The target is LptC from Flavobacterium, a periplasmic protein of the lipopolysaccharide export machinery. The site lies almost entirely on beta strands and mixes charged, polar and hydrophobic side chains. The binder is a 123-residue nanobody, numbered sequentially rather than by an antibody scheme. All structures and binding effects here are model predictions, not experimental findings.

Target sequence: MKKLFLLILIGTSFGAYCQKKKPAAKTSAAKTVLTKSGDLSAELSERKDNYRFYVITGKDTLTAKTISKQNGAPTNVKITPFNGGTAKLQAISWVEKKTVGDAKSKLENISETHTEVWDAATKTRVYENVQMVNNISEVVWLDPNKTASKTVEKIKRDGCECSINPDGDIVLKNKTQESRLKYDPVTQKFVPRK

Starting nanobody: QVQLQESGGGLVQAGGSLRLSCTASGRTYFVRSMGWFRQAPGKEREFVATVSLSLGTTDYADSVKGRFTISRDNAKNTVYLQMNSLKPEDTAVYYCAASSSSLVDYIAAYAYWGQGTQVTVSS

Modelled complex:
Amino acid sequence: MKKLFLLILIGTSFGAYCQKKKPAAKTSAAKTVLTKSGDLSAELSERKDNYRFYVITGKDTLTAKTISKQNGAPTNVKITPFNGGTAKLQAISWVEKKTVGDAKSKLENISETHTEVWDAATKTRVYENVQMVNNISEVVWLDPNKTASKTVEKIKRDGCECSINPDGDIVLKNKTQESRLKYDPVTQKFVPRK
Amino acid sequence: QVQLQESGGGLVQAGGSLRLSCTASGRTYFVRSMGWFRQAPGKEREFVATVSLSLGTTDYADSVKGRFTISRDNAKNTVYLQMNSLKPEDTAVYYCAASSSSLVDYIAAYAYWGQGTQVTVSS
């Protein structure tokens, strides 16, 4: 029995793994580089039943996610270096889309914008955000016997739009309000700028 | 489709303590923070505390710093508010809230809300 070892597992402990026996066979699917910034790369590996989404610095993996093929590959993948005070940080953003339900009753088309901020030197995630937009299409019956219907469409939103200002602040905003978070390099946390 | 259920409210003497709980259920995979707001009679709902579920980072309203502690148990999808040294002005309905954004201290950032639990602090 061939033991195929996935060598790119997680954290600071993913040093040398066992070597591939068959080229690419049991160990890895080919990785596609989606984007690069400095020594970071965002990469996608297509598997039989899913995608694996990676952010890699050198031979270290900062993040790895499994994404269902029903949802498609992540899009709008960006890596943006910036300074949080004296700290050197990396913003990583991407979009995942999901479809839930069916058109005969209720269909949800969900778009999720993910933002993570990492300190690549310490391999510490220091912030995360998701903004969700759900476009809902729902059949509503006009009579008790279900002989007439109409489709009602609405948008449900959760979370805030997340952006990085040139000065290193995170700006969170929605339709009516905006707030700013500043990085505190002592505590290694983003905190509200009040 | 996130449901929030609060528990732990009640009547307590000034100087006493209470612990509130809030459990999230439903489609919780996108929730990044949970927090507490409160509303006293005749007043607007105000921020009390929030915690990032993945990072553990917290923020508090100035009026409760040092007396209240928010914590999380991710295995149970639950956050807690430990309220110590309670004062009559802490009397309010306490609402649990959830957001896909981390560490926000304003109402509009929270899309999901519990029904509230009454906390009454007698003098």
């Amino acid at each position: 029995m061939k033991k195929l070892f996935l060598l790119i597992l997680i954290g600071t402990s993913f040093g040398a793994y066992c070597q591939k026996k068959k080229p690419a066979a049991k160990t890895s699917a080919a990785k596609t580089v989606l984007t690069k910034s400095g020594d970071l790369s965002a990469e996608l590996s297509e598997r039989k039943d899913n995608y694996r989404f990676y952010v890699i610095t050198g031979k270290d993996t900062l993040t790895a996610k499994t994404i269902s093929k029903q949802n498609g590959a992540p899009t709008n993948v960006k890596i943006t270096p910036f300074n949080g005070g004296t700290a050197k940080l990396q913003a990583i953003s991407w979009v995942e889309k999901k479809t839930v339900g069916d058109a005969k009753s209720k269909l949800e088309n969900i778009s999720e914008t993910h933002t993570e901020v990492w300190d690549a030197a310490t391999k510490t995630r220091v912030y995360e955000n998701v903004q969700m937009v759900n476009n809902i299409s729902e059949v509503v019956w006009l009579d008790p016997n279900k002989t007439a219907s109409k489709t009602v469409e609405k948008i449900k939103r959760d979370g805030c739009e997340c952006s990085i200002n040139p000065d290193g602040d995170i700006v969170l905003k929605n339709k009516t309000q905006e707030s700013r978070l500043k990085y505190d390099p002592v505590t290694q946390k983003f905190v509200p700028r009040k | 489709q996130v449901q929030l259920q609060e528990s732990g409210g009640g009547l307590v003497q000034a100087g006493g303590s209470l612990r509130l709980s809030c459990t999230a259920s439903g489609r919780t995979y996108f929730v990044r923070s949970m927090g507490w707001f409160r509303q006293a009679p005749g007043k607007e709902r105000e921020f009390v505390a929030t915690v990032s579920l993945s990072l553990g980072t917290t923020d508090y309203a100035d009026s409760v710093k040092g007396r209240f502690t928010i914590s999380r148990d991710n295995a149970k999808n639950t956050v807690y508010l430990q309220m110590n040294s309670l004062k009559p002005e802490d009397t309010a309905v306490y609402y649990c809230a959830a957001s896909s954004s981390s560490l926000v201290d304003y109402i509009a950032a929270y899309a999901y809300w519990g029904q509230g639990t009454q906390v009454t602090v007698s003098s």

Each design makes replacements in the template, the best nanobody so far, and is compared with it.

Problem: In CDR3, Ser101 hydrogen-bonds to the target's Asn129 and the backbone of its Cys160. What is S101R likely to do to binding?

Solution: Likely diminish it greatly. The model can no longer place the nanobody reliably. Arginine is probably too long for a spot where a small hydroxyl reaches both partners.

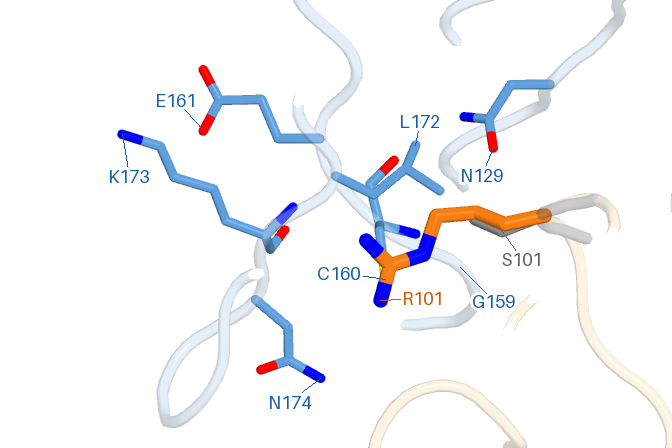
S101R near target Asn129, Cys160 and Leu172, with the old side chain gray, the new one orange and target residues blue. Dashes in these pictures mark polar contacts in a single prediction; some don't hold up in repeat predictions, and the text doesn't count them.

Problem: Ala111 in CDR3 rests against the target's Asp158. Tell me what A111Y does to predicted affinity.

Solution: Leaves it about unchanged. Tyrosine lies against target Cys160 instead, apparently trading one contact for another. The template keeps alanine.

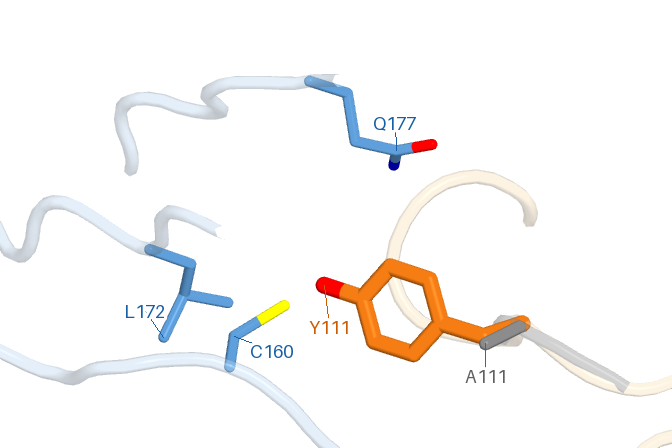
A111Y with target Cys160, Leu172 and Gln177.

Problem: Phe30 in CDR1 contacts target Met132, Asp59 in CDR2 touches target Pro192 and forms a salt bridge with Lys194, and Ser101 bonds to target Asn129 and Cys160. Say whether combining F30Y, D59V and S101I hurts or helps modelled binding.

Solution: Hurts, badly, and no dependable binding mode emerges. Isoleucine cannot make serine's side-chain hydrogen bonds, nor valine a salt bridge, but the blame cannot be assigned to any one replacement.

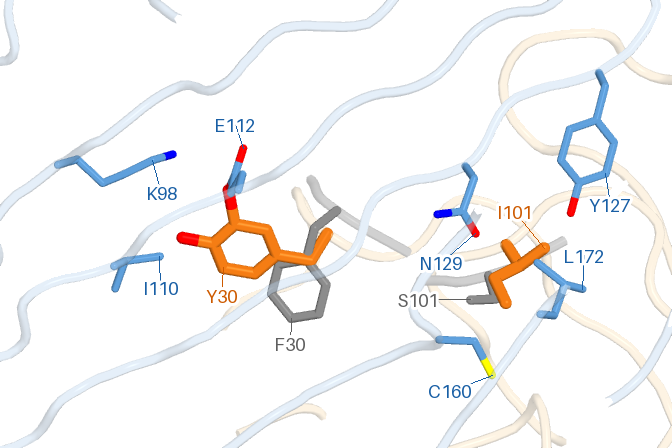
S101I and F30Y among target Lys98, Glu112, Tyr127 and Asn129.

Problem: Ser101 still has target Asn129 and Cys160 as its partners. Does S101D strengthen the computed binding?

Solution: No, binding is predicted to get much weaker, and the placement becomes uncertain. Aspartate is short and polar, but it brings a charge and cannot donate a hydrogen bond as serine does. Either difference could matter.

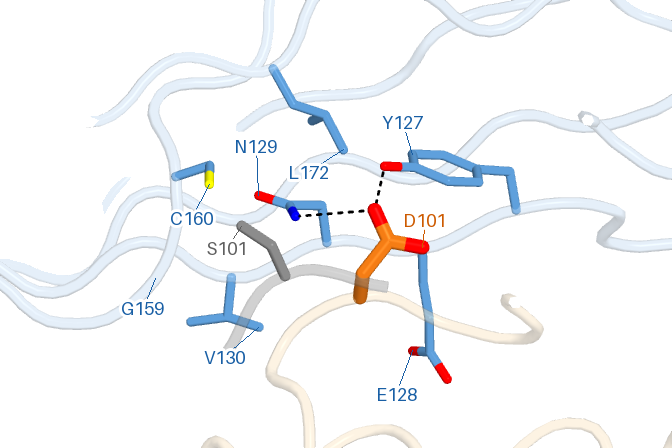
S101D with target Tyr127, Asn129 and Cys160.

Problem: In CDR3, Ser99 grazes target Asp158 and Gly159, and Val104 grazes target Leu172. Ser100 pairs backbone to backbone with target Val130 and also bonds to the backbones of Val130, Asp158 and Gly159. Do S99N, S100I and V104D together make a better binder?

Solution: No, a far worse one by prediction, with no trustworthy complex. Losing the well-connected Ser100 hydroxyl is a plausible cause, though this design does not isolate it.

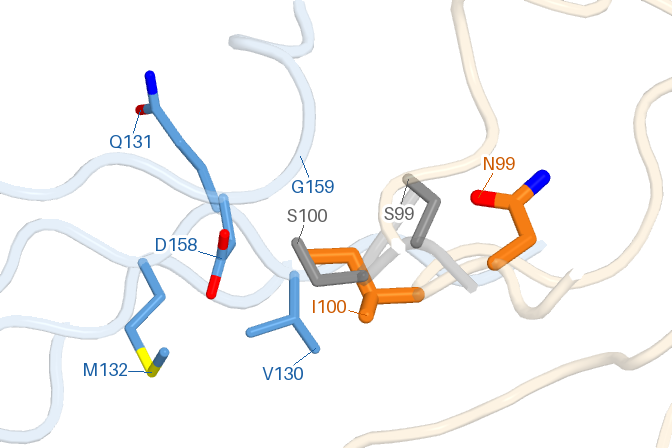
S100I and S99N beside target Val130, Asp158 and Gly159.

Problem: Tyr112 in CDR3 lies against the target's Asp158. What is Y112K likely to do to binding?

Solution: Likely diminish it. Lysine finds no lasting partner, and the nanobody shifts, bringing its Ser102 against target Glu128. A nearby acid does not guarantee a salt bridge, and the broad ring seems to serve better than a flexible chain.

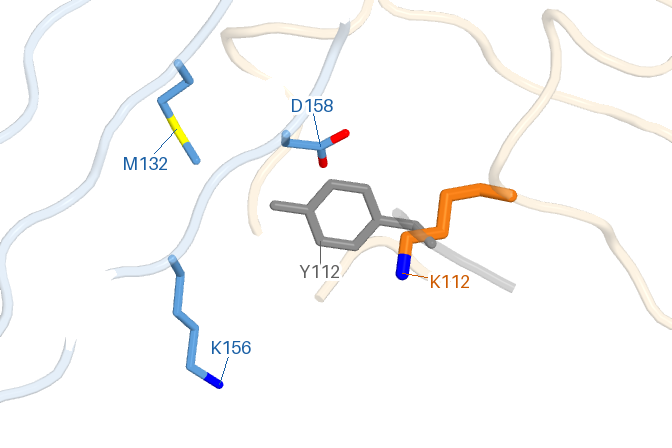
Y112K with target Met132, Lys156 and Asp158.

Problem: Asp105 in CDR3 forms a salt bridge with the target's Lys194. Tell me what D105T does to predicted affinity.

Solution: Raises it, and this design becomes the template. Threonine makes no persistent contact with the target, so the contacts do not explain the gain. The bridge to the target's last residue appears dispensable.

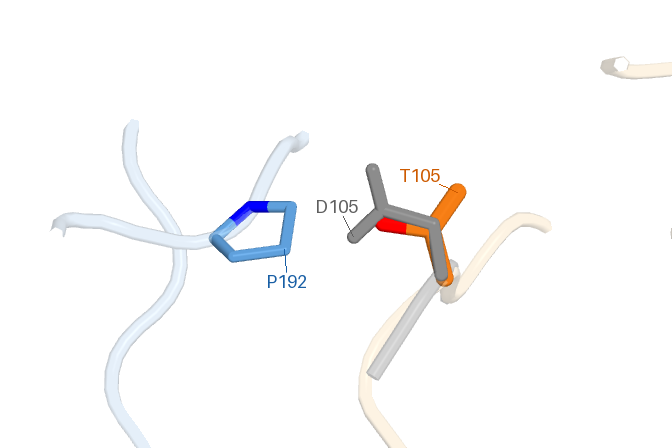
D105T near target Pro192.

Problem: Arg32 in CDR1 leans on the target's Glu128 and forms a salt bridge with it. Say whether R32L hurts or helps modelled binding.

Solution: Neither. Leucine nestles against target Glu128, Asn129 and Val130, while the nanobody shifts and its Tyr29 loses a hydrogen bond to target Glu112. The wider contact may offset the lost polar bonds. Arg32 stays.

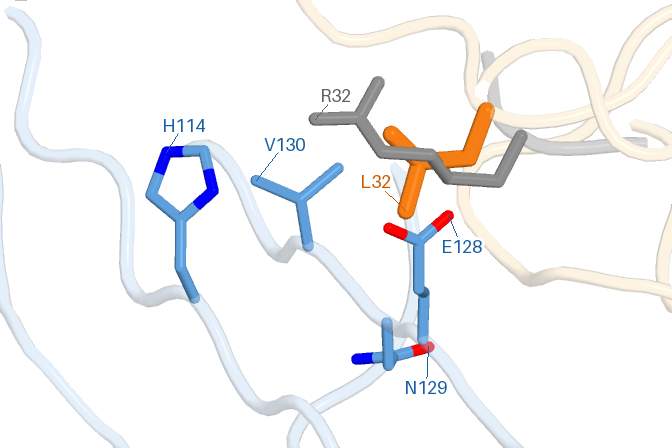
R32L with target Glu128, Asn129 and Val130.

Problem: Ser100 sits against the target's Val130, bonding to its backbone through both main chain and side chain. Does S100V strengthen the computed binding?

Solution: No, binding is expected to get much weaker, and the model settles on no clear arrangement. Valine, like the earlier isoleucine, lacks the hydroxyl and adds a branch, which probably disturbs the close backbone pairing.

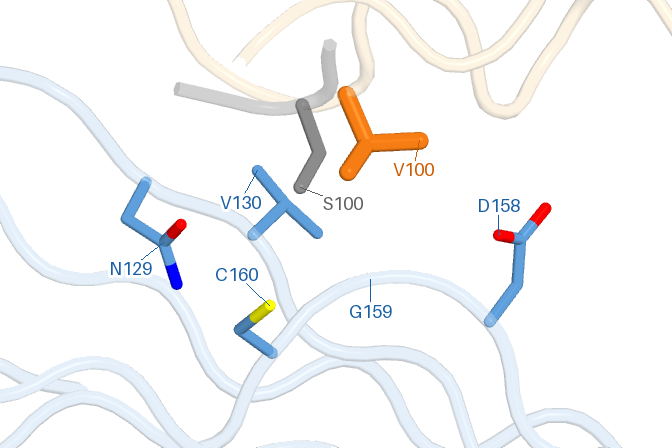
S100V beside target Val130, Asp158 and Gly159.

Problem: In the template carrying Thr105, Ser101 hydrogen-bonds to the target's Asn129. Does S101D make a better binder in this setting?

Solution: No, a far worse predicted one. Aspartate contacts and bonds to target Tyr127 instead, and the nanobody moves. Its Ser102 gains contact with target Glu128 and its Tyr106 with Leu181, but its Tyr29 loses the bond to Glu112. The new contacts apparently cannot compensate for placing a charge here.

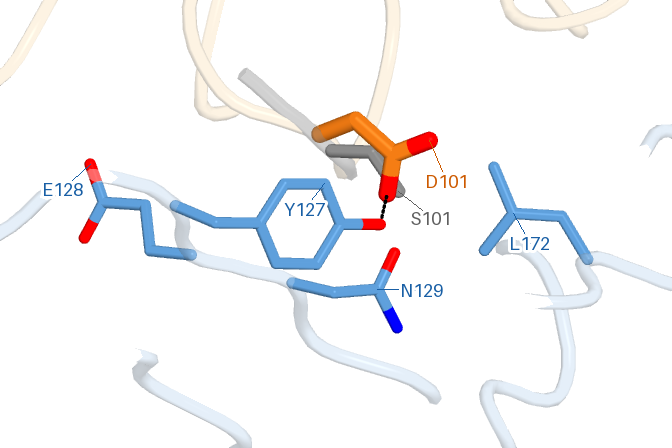
S101D with target Tyr127, Glu128 and Asn129.

Problem: Tyr29 in CDR1 lies against the target's Glu112 and hydrogen-bonds to it. What is Y29F likely to do to binding?

Solution: Likely diminish it. The ring still touches Glu112 but cannot make the bond, and the nanobody shifts, with its Tyr106 meeting target Leu181. Phenylalanine differs only in lacking the hydroxyl, so that group seems useful.

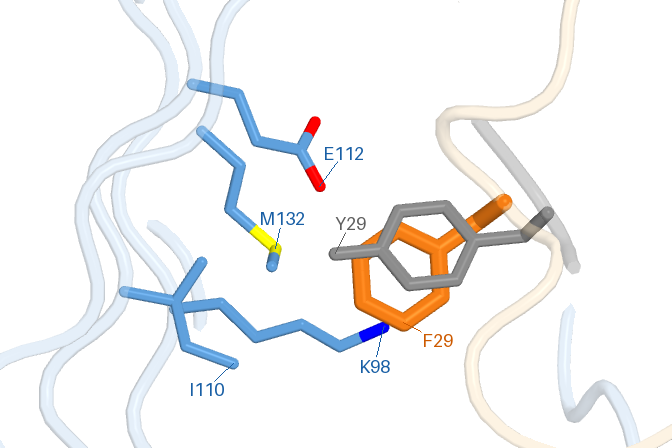
Y29F with target Lys98, Ile110 and Glu112.

Problem: Arg27 in CDR1 forms a salt bridge with the target's Glu108. Tell me what R27L does to predicted affinity.

Solution: Lowers it. Leucine holds no stable contact. Elsewhere, binder Tyr106 meets target Ser179 and the backbone of binder Ala108 bonds to target Asn174, but these seem not to repay the lost charge pair.

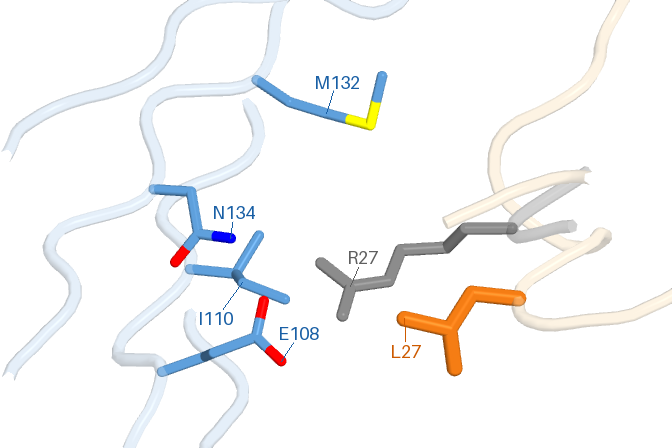
R27L near target Glu108, Ile110 and Asn134.

Problem: Ala109 in CDR3 only brushes the target's Cys160. Say whether A109L hurts or helps modelled binding.

Solution: Helps, and this design becomes the template. Leucine reaches target Leu172 and Ser179, probably filling space that alanine leaves empty. The nanobody also resettles, bringing its Ser102, Leu103 and Tyr106 against target Glu128, Lys189 and Ser179, respectively.

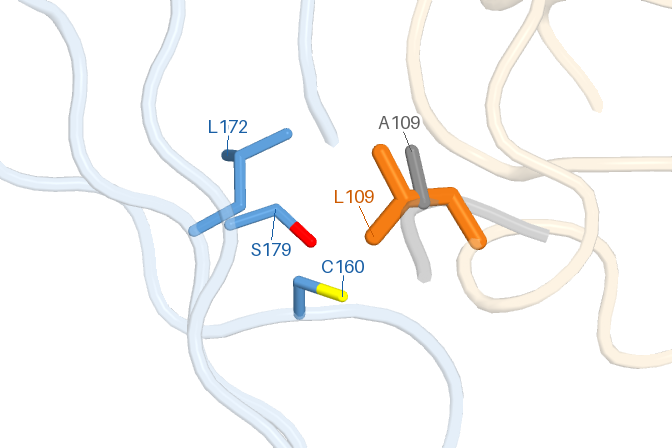
A109L with target Cys160, Leu172 and Ser179.

Problem: Arg27 retains its salt bridge with target Glu108 in this template. Does R27K strengthen the computed binding?

Solution: No, binding is predicted to get weaker. Lysine makes no bridge and merely skims target Asn134. Binder Tyr29 also loses contact with target Lys98, and binder Leu55 with Val126. Taken with R27L, this suggests that Glu108 needs arginine's reach and forked tip as well as its charge.

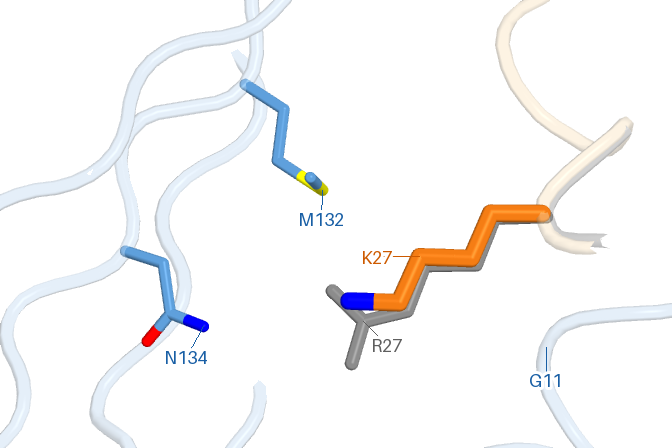
R27K near target Met132 and Asn134.

Problem: In CDR3, Ser101 now bonds to target Tyr127 and Asn129, Tyr106 covers target Ser179, Leu181 and Pro192, and Ala111 has no regular partner. Do S101T, Y106L and A111D together make a better binder?

Solution: Yes, the model says they do, and all three enter the template. Thr101 keeps the bond to Asn129, Leu106 touches only Pro192, and Asp111 bonds to the backbone of target Gly159. Threonine preserves a small, neutral hydroxyl, which may be why it fits at 101. No single replacement can claim the gain.

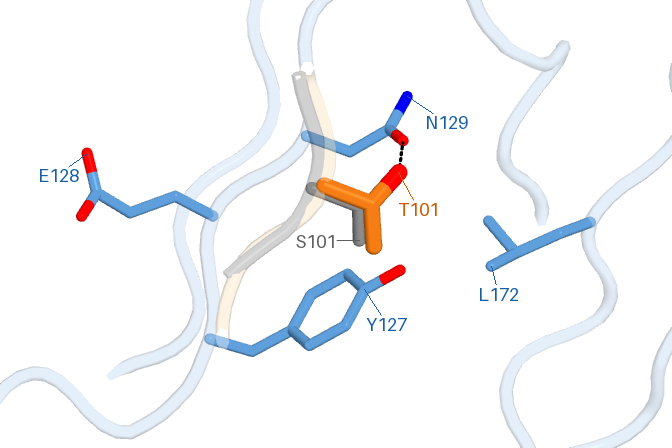
S101T with target Tyr127, Asn129 and Leu172.

Problem: Phe30 contacts target Val130 and Met132, and the backbone of Thr58 in CDR2 bonds to target Lys189. Ser102 in CDR3 bonds to the backbone of target Glu128 through both main chain and side chain. What are F30T, T58Q and S102E together likely to do to binding?

Solution: Likely diminish it greatly, leaving the nanobody's position in doubt. Glu102 would put an acid beside Glu128, and Thr30 would cover less hydrophobic surface, but their effects cannot be separated from each other or from T58Q.

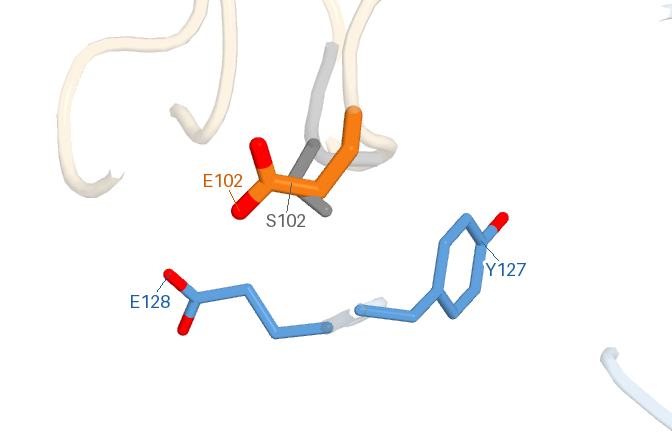
S102E beside target Tyr127 and Glu128.

Problem: Asp59 in CDR2 now has only a glancing contact with the target's Lys189. Tell me what D59N does to predicted affinity.

Solution: Leaves it about unchanged. Asparagine hydrogen-bonds to Lys189, perhaps just balancing the lost charge attraction. The template keeps Asp59.

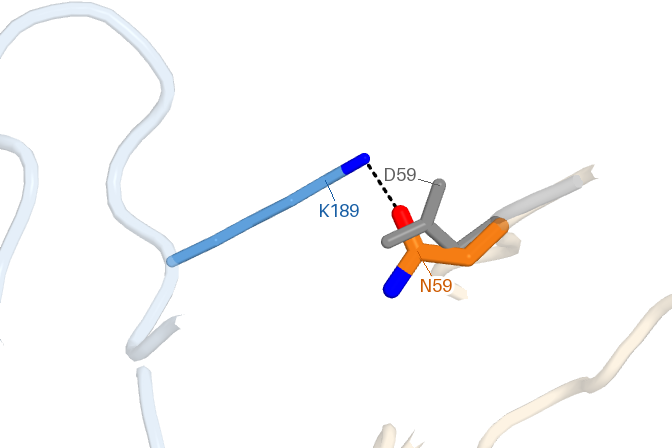
D59N with target Lys189.

The best design overall carries S101T, D105T, Y106L, A109L and A111D, all in CDR3. It is predicted to bind far better than the starting nanobody, with a confidently modelled interface.

Final nanobody: QVQLQESGGGLVQAGGSLRLSCTASGRTYFVRSMGWFRQAPGKEREFVATVSLSLGTTDYADSVKGRFTISRDNAKNTVYLQMNSLKPEDTAVYYCAASSTSLVTLIALYDYWGQGTQVTVSS

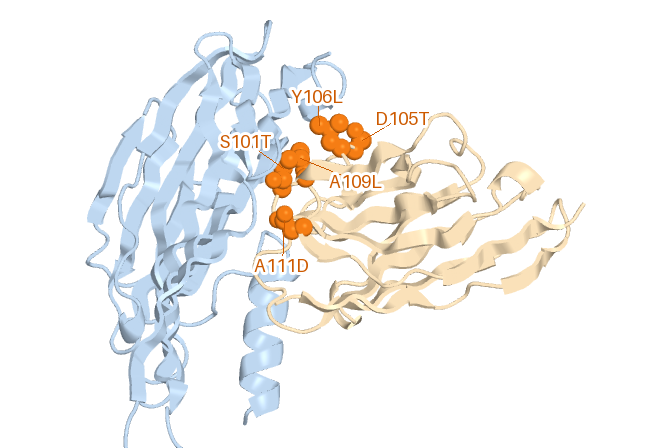
The final complex, with the target pale blue, the nanobody pale orange and side chains that differ from the start as orange spheres.

The predictions favor a binder whose CDR3 runs along the target strand from Glu128 to Val130, with small hydroxyl side chains: serine at 100, serine or threonine at 101, and the serine at 102, which is never replaced alone. In CDR1, they favor Arg27 for target Glu108 and Tyr29, with its hydroxyl, for target Glu112. Phe30 covers target Val130 and Met132, though its own contribution is untested. Further along CDR3, they favor leucine at 109 against target Leu172 and Ser179, and tyrosine over lysine at 112 beside target Asp158.

Binder positions 32, 59 and 111 tolerate the replacements tried, and threonine does better at 105 than the salt-bridging aspartate. Leu106 and Asp111 are supported only in combination with Thr101. The models argue against branched hydrophobic residues at 100, charged residues at 101, leucine or lysine at 27, and removing the hydroxyl at 29.